Our target is the DNA-binding-domain protein annotated as a methylated-DNA-[protein]-cysteine S-methyltransferase, from a Bacteroidales bacterium.

Here is its sequence, which may cover only one domain: MTPIMDTDRNWIVVRIDGKLAGISKDYGRLAEISARITPESRHQDTLKRRKSARQQGGLPYGEISAKAVTFEEVLALRESAVWDDFILFGTDFQKRVWKTLWELTHPDSSPSDPAGHDPHIARLVSYSDFAGLCENRAGVRAVAHAVGLNPLPVVIPCHLVVPKEAIDKIREIQRKAETTLFRGEDLCRTSILRDQTIDFGDYALGRALKRSLISNDIAE

And here is our starting minibinder, 85 residues long: QPDEEPFDFKFRFSEPKPFAKFREAFREALRIVREGRGRSEERERLIELVILIAFALALVAENEDHEEEFKELKKEAIEFLREFQ

Here is the predicted structure of the unmutated complex.
């Protein structure tokens, strides 16, 4: 069960010039996101703004804000956001990883089955198969590290990258559901939420939230 | 009767070299939270301010050639926010 209280404004959304720069309920992680703003991590717009500001003696940004929001408001951002709403600081590799995560739920090209996964688990992807989607030059460990550094969790769906064993266990639950003639995705979701033997792996905001997000996002 | 919403924290970068102001604001916010003054709501708003100031300091540090000084401030912010939460 996800004990996220709908009325609590314990999530922080940080914007730079109106663009989403950080989202978390973990204050330490927001500080870590801010610490990644370095020359090597710069967004392309940031580099252009900084160069112009240095020549003119001005600042590279006009406005920054932080706003306390509820989890429901974070989910609303997930539903309404487009890629151009984001200002992300990271290496080119990290940004490729985060863009690939975004594309798991927002395919701009023809939706392909990521790494050949079972359509019944259409949105989940193993770390190995996800590294393949990211061209895999940096290897699975580097990809997993970049996944964990996602500055916009929930909105950019890093929770969909899981150990292969978790995918296998979900397939087993789905096969059992098909053979027992019981109905509805809700029973399958309940079985997934309750099965503590399924290890979805680490998550920046805690394993319980990851499990809840996965259970809600499994659409079939 | 609905409660009034808390003010959103916002910084506009209107001054040409605001690093010293953000550093002072950062130090004061940390002092107040560490001393345990104020109500729980005020403490939460000060934490939001600390987060905002950490982002502001990061954004201006390179532009004003304060990157080395900011390095120590960001360590302090990370340690504080980890311990507080």

The site combines a helical stretch, roughly Tyr27 to Ile37, with strands bearing Val14, Ile16 and Glu63 to Ala68. The binder lays its own strand alongside the target's and brings its second and third helices against the neighboring surface. All the structures and binding effects we will discuss are computed, and none is measured. Each candidate is built on the best design so far, which we call the baseline.

## Candidate 1: position 55

We begin with phenylalanine 55 to tryptophan, in the binder's second helix. Predicted affinity rises above the baseline's. The phenylalanine rests against the target's Val14, Ile33, Ser34 and Ile64. Tryptophan keeps those partners, reaches Ile16, Ala21, Gly22 and Ile37, and hydrogen-bonds to the backbone of Leu30. The larger ring seems to fill this greasy pocket more completely, with its NH adding a polar anchor. We carry it forward.

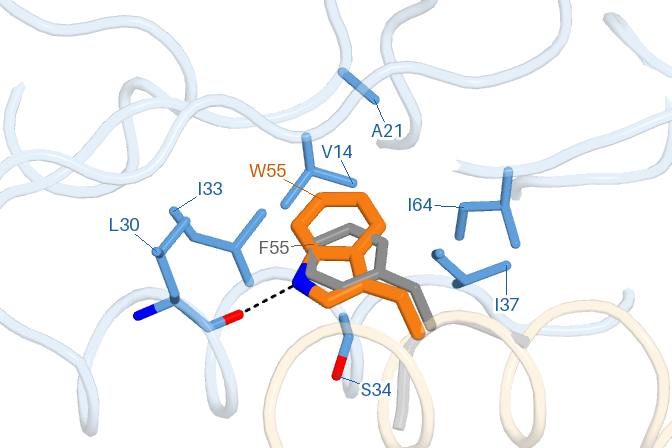
Phenylalanine 55 to tryptophan among the target's Val14, Leu30, Ile33 and Ile64, with the old side chain gray, the new one orange and target residues blue. In every panel, a dashed line is a polar contact in that particular model; some don't hold up in repeat predictions, and the text doesn't count them.

## Candidate 2: positions 56, 74 and 82

Next come alanine 56 to aspartate, lysine 74 to glutamate and arginine 82 to methionine. The short version: likely much worse binding, with no reliable placement on the target. In the baseline, Ala56 grazes the target's Ile64, Lys74 lies against Ala35, and Arg82 forms a salt bridge with Glu32. Trading positive charges for negative ones near that glutamate could be costly, but we cannot single out a mutation.

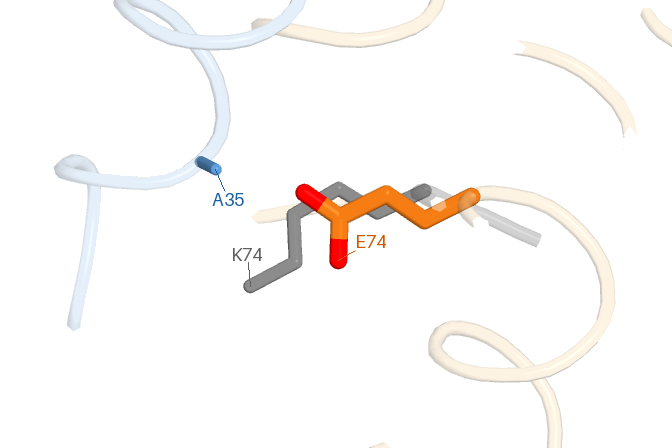
Lysine 74 to glutamate beside the target's Ala35, with the variant overlaid on the earlier pose.

## Candidate 3: position 59

Here we assess leucine 59 to glutamine, in the second helix, and its modelled binding is weaker than the baseline's. Leucine touches the target's Ile16, Ile37, Tyr61 and Ile64. Glutamine gains a hydrogen bond to the Tyr61 backbone but lets go of Ile16 and Ile64, and the binder's Phe9 loses its backbone bond to Ala66. A polar amide appears to be a poor trade in these oily surroundings.

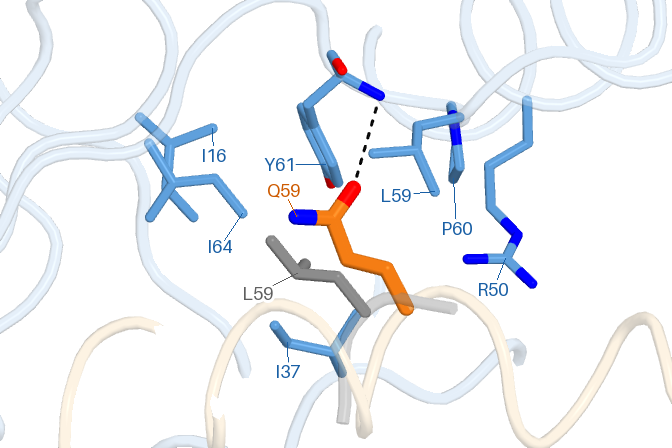
Leucine 59 to glutamine, with the target's Ile16, Ile37, Tyr61 and Ile64.

## Candidate 4: positions 9, 56 and 61

Now take phenylalanine 9 to threonine, alanine 56 to leucine and alanine 61 to tryptophan. Predicted recognition of the target is poorer. Leu56 settles against the target's Ile64, while loop position 61 makes no lasting contact with either side chain. In the binder's strand, Thr9 loses the backbone hydrogen bond to Ala66. Looser strand pairing may explain the result, though the mutations are not tested apart.

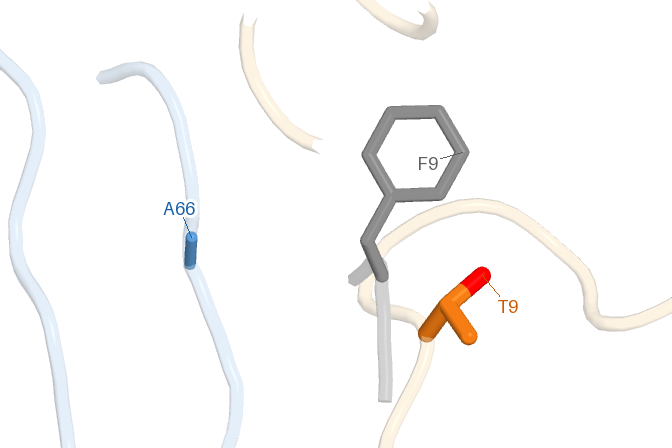
Phenylalanine 9 to threonine beside the target's Ala66.

## Candidate 5: position 85

At the binder's C-terminus, we change glutamine 85 to tryptophan. Computed affinity falls far below the baseline's, and no trustworthy complex emerges. The glutamine hydrogen-bonds to the backbone of the target's Lys25 and Tyr27 and leans on Asp26 and Tyr27. A bulky indole probably cannot reproduce that polar fit.

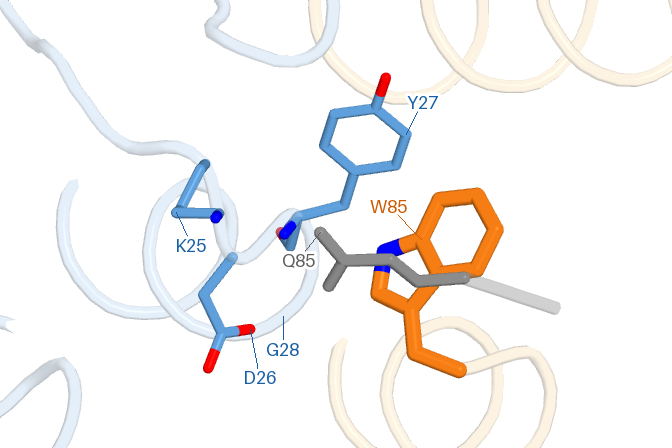
Glutamine 85 to tryptophan near the target's Lys25, Asp26, Tyr27 and Gly28.

## Candidate 6: positions 51, 52 and 74

This candidate combines isoleucine 51 to arginine, leucine 52 to valine and lysine 74 to glutamate. In brief, binding is likely far worse, and the binder's position becomes uncertain. Ile51 normally covers the target's Tyr27 and Leu30, Leu52 covers Ile64 through Ala66, and Lys74 meets Ala35. Adding charge and removing bulk in a hydrophobic patch could both hurt. Glu74 also appeared in candidate 2, but neither case isolates it.

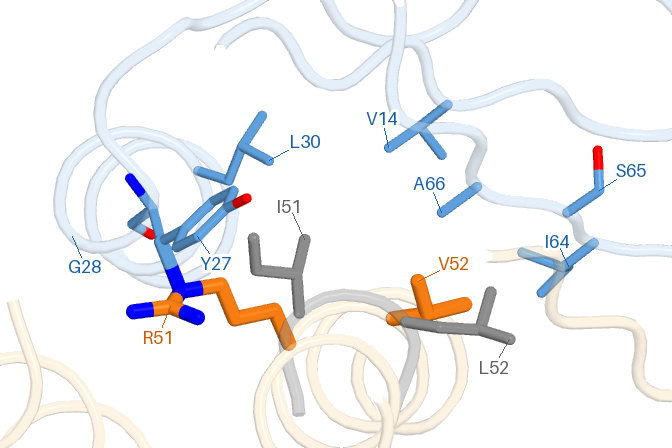
Leucine 52 to valine and isoleucine 51 to arginine, with the target's Tyr27, Leu30, Ile64 and Ala66.

## Candidate 7: positions 13, 47 and 62

Consider phenylalanine 13 to aspartate, isoleucine 47 to arginine and glutamate 62 to tyrosine. This variant is predicted to bind more weakly than the baseline. Phe13 spreads over the target's Leu59 and Tyr61 through Ile64, with a backbone bond to Gly62, whereas aspartate only brushes Leu59. Arg47 keeps the contact with Tyr27. Tyr62 exchanges salt bridges to Arg42 and Arg50 for packing against Ile37 and Thr38.

The strand also slips, so the binder's Phe7 replaces Phe9 opposite Ala66. That suggests Phe13 helps hold the register, although the other mutations may contribute.

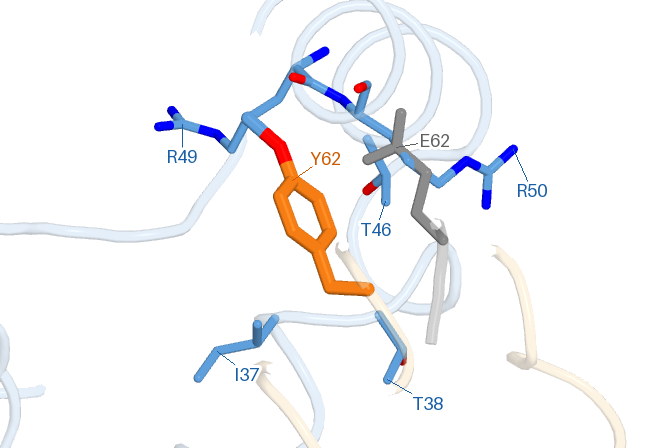
Glutamate 62 to tyrosine near the target's Ile37, Thr38 and Arg50, with the old binder overlaid on the new pose.

## Candidate 8: positions 51 and 59

With isoleucine 51 to valine and leucine 59 to alanine, modelled recognition is poorer than the baseline's. Val51 keeps the target's Leu30 but loses Tyr27. Ala59 keeps Ile37 and Tyr61 but loses Ile16 and Ile64. Both side chains remain nonpolar, so the likely problem is that together they leave space unfilled.

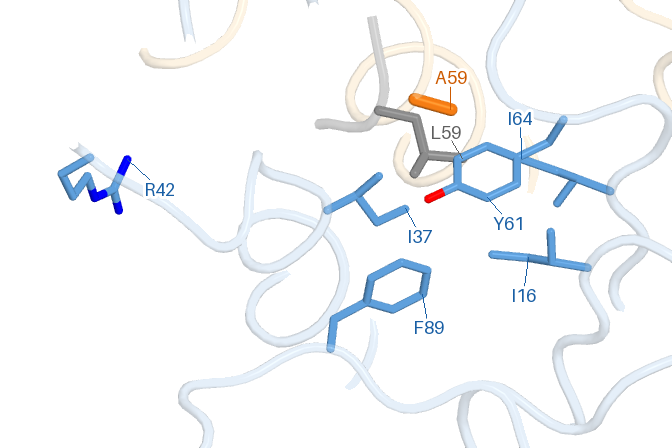
Leucine 59 to alanine, with the target's Ile16, Ile37, Tyr61 and Ile64.

## Candidate 9: positions 8 and 11

We turn to aspartate 8 to glutamate and phenylalanine 11 to leucine. Predicted affinity stands above the baseline's. Asp8, just before the binder's strand, touches the target's Lys67, and the longer glutamate also reaches Ser65 and hydrogen-bonds to it. Leu11 preserves the backbone bond to Ile64. The extra reach is a plausible explanation, but the credit belongs to the pair, and both join the baseline.

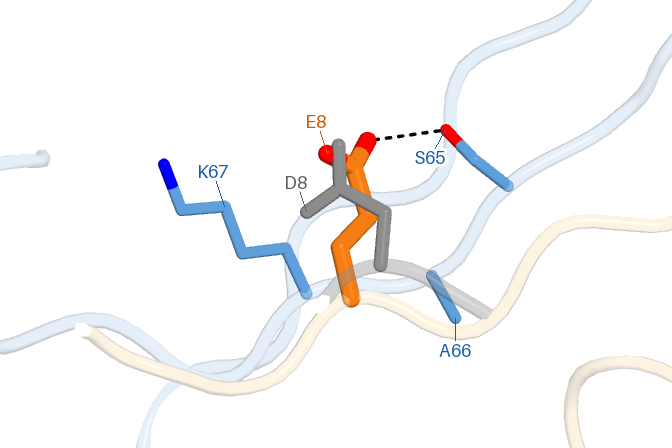
Aspartate 8 to glutamate beside the target's Ser65, Ala66 and Lys67.

## Candidate 10: positions 13, 55 and 63

Next are phenylalanine 13 to leucine, tryptophan 55 to isoleucine and asparagine 63 to threonine. The short version: likely far worse binding, without a dependable pose. In the baseline, Phe13 covers the target around Gly62, Trp55 fills the pocket by Val14 and Ile33, and Asn63 touches the target's Leu59. Removing both aromatic rings may leave too little to seat the binder.

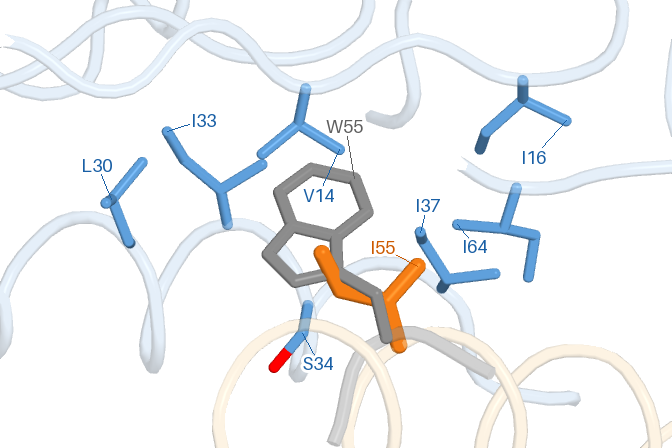
Tryptophan 55 to isoleucine among the target's Val14, Ile16, Ile33 and Ile64.

## Candidate 11: positions 10 and 52

Here we assess lysine 10 to phenylalanine with leucine 52 to phenylalanine. Computed binding is much weaker than the baseline's, and no convincing arrangement is found. Lys10 lies against the target's Ser65, and Leu52 against Ile64, Ser65 and Ala66. Rigid rings may crowd this strand, though either mutation could be responsible.

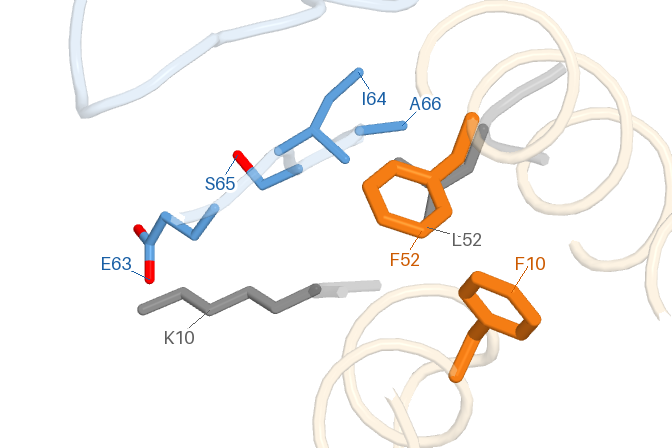
Leucine 52 and lysine 10 to phenylalanine along the target's Glu63 to Ala66, with the variant overlaid on the earlier pose.

## Candidate 12: position 55

Now tryptophan 55 to isoleucine comes alone. Predicted recognition is far poorer. Isoleucine retains only the target's Val14 and Ile64, giving up the rest of the pocket and the hydrogen bond to Leu30. Being hydrophobic is apparently not enough here, and this mutation alone could account for much of candidate 10's decline.

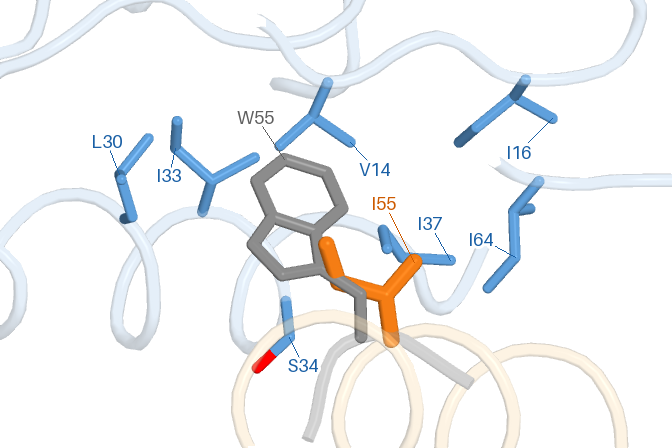
Tryptophan 55 to isoleucine, with the target's Val14, Leu30, Ile37 and Ile64.

## Candidate 13: positions 4, 60 and 74

After glutamate 4 to asparagine, valine 60 to phenylalanine and lysine 74 to leucine, modelled affinity exceeds the baseline's. Position 4 gives up a marginal contact with the target's Arg9. Val60 only skims the target's Leu59, while Phe60 rests on Pro60. In the third helix, position 74 shifts from Ala35 to Ala31, a natural partner for leucine.

The binder's Glu67 and Phe70 now meet Thr38 and Ser34, respectively, suggesting that this helix sits more snugly. We keep all three mutations without knowing their separate effects.

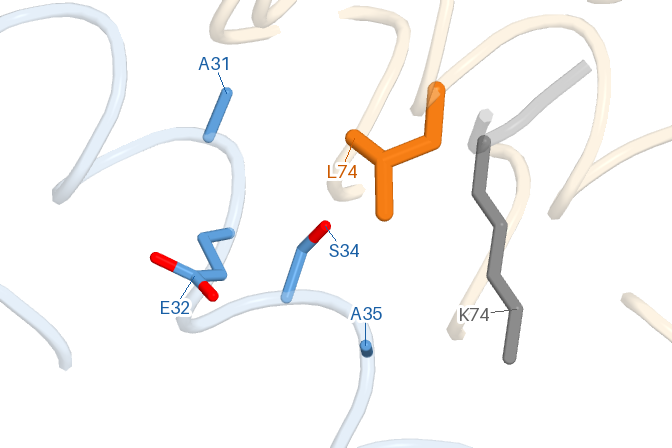
Lysine 74 to leucine near the target's Ala31, Glu32, Ser34 and Ala35.

## Candidate 14: position 59

For leucine 59 to phenylalanine, the verdict is likely much worse binding. The ring keeps the target's Ile16 and Ile37 and adds Leu47 and Ile64, but loses Tyr61. Meanwhile, the binder's Leu11 stops packing against Ile64, and Phe13 against Gly62 and Glu63. The extra bulk seems to disturb the neighboring strand. Together with the glutamine and alanine variants, this points to a space that suits leucine.

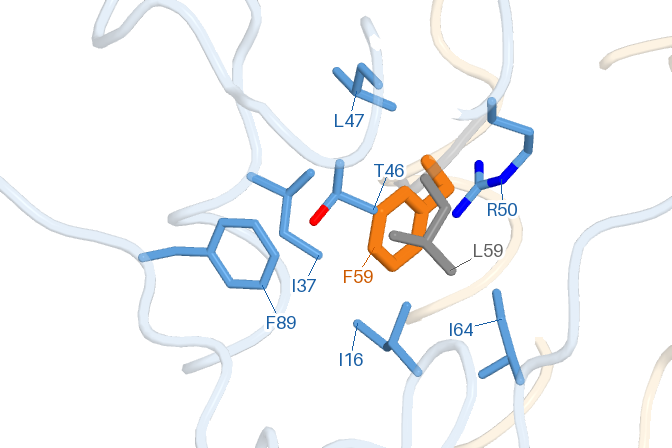
Leucine 59 to phenylalanine among the target's Ile16, Ile37, Leu47 and Ile64.

## Candidate 15: position 74

Here we assess leucine 74 to phenylalanine, and its predicted binding is far weaker than the baseline's. The ring extends from the target's Ala31 to Glu32 and Ala35, yet the binder's Glu67 and Phe70 lose Thr38 and Ser34. It may prop the third helix away from the surface, so touching more residues locally brings no benefit.

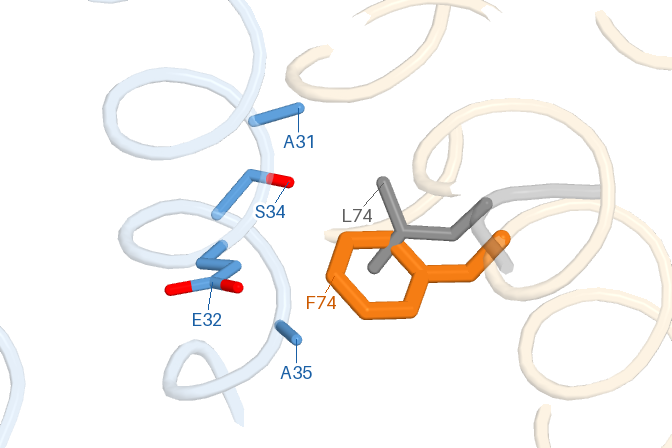
Leucine 74 to phenylalanine against the target's Ala31, Glu32 and Ala35.

## What this target wants

The best design is candidate 13, with a confidently modelled interface and predicted binding far better than the start's. It carries Asn4, Glu8, Leu11, Trp55, Phe60 and Leu74.

Its sequence is: QPDNEPFEFKLRFSEPKPFAKFREAFREALRIVREGRGRSEERERLIELVILIAWALALFAENEDHEEEFKELLKEAIEFLREFQ

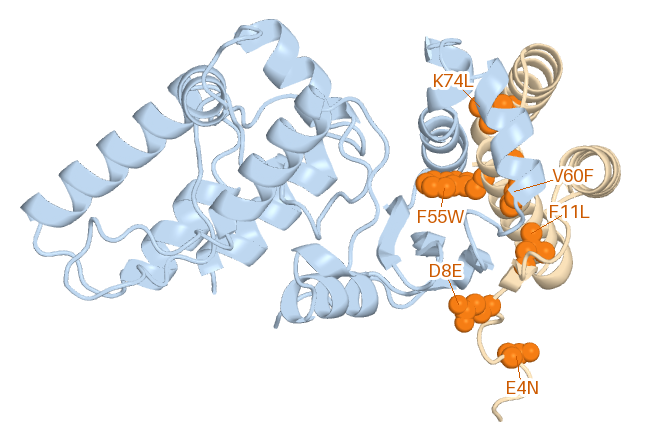
The final complex, with the target pale blue, the binder pale orange and side chains that differ from the start as orange spheres.

The predictions favor tryptophan at binder position 55, filling the hydrophobic pocket and bonding to the target's Leu30 backbone. Around it, they favor medium aliphatic side chains: leucine at 59 and 74 and, on evidence from combined mutations, isoleucine at 51 and leucine at 52.

They also favor intact backbone pairing from the binder's Phe9, Leu11 and Phe13 to the target's Ala66, Ile64 and Gly62. At the rim, Gln85 supplies polar contacts to the target's backbone. Glu8 near Ser65, Phe60 on Pro60 and Arg82 opposite Glu32 belong to the favored design too, though none is tested alone.

What the predictions discourage is shrinking position 55, making 59 polar, putting phenylalanine at 59 or 74, or placing tryptophan at 85. In these models, aromatic bulk helps where a pocket has room for it and the neighboring strand and helix can stay seated.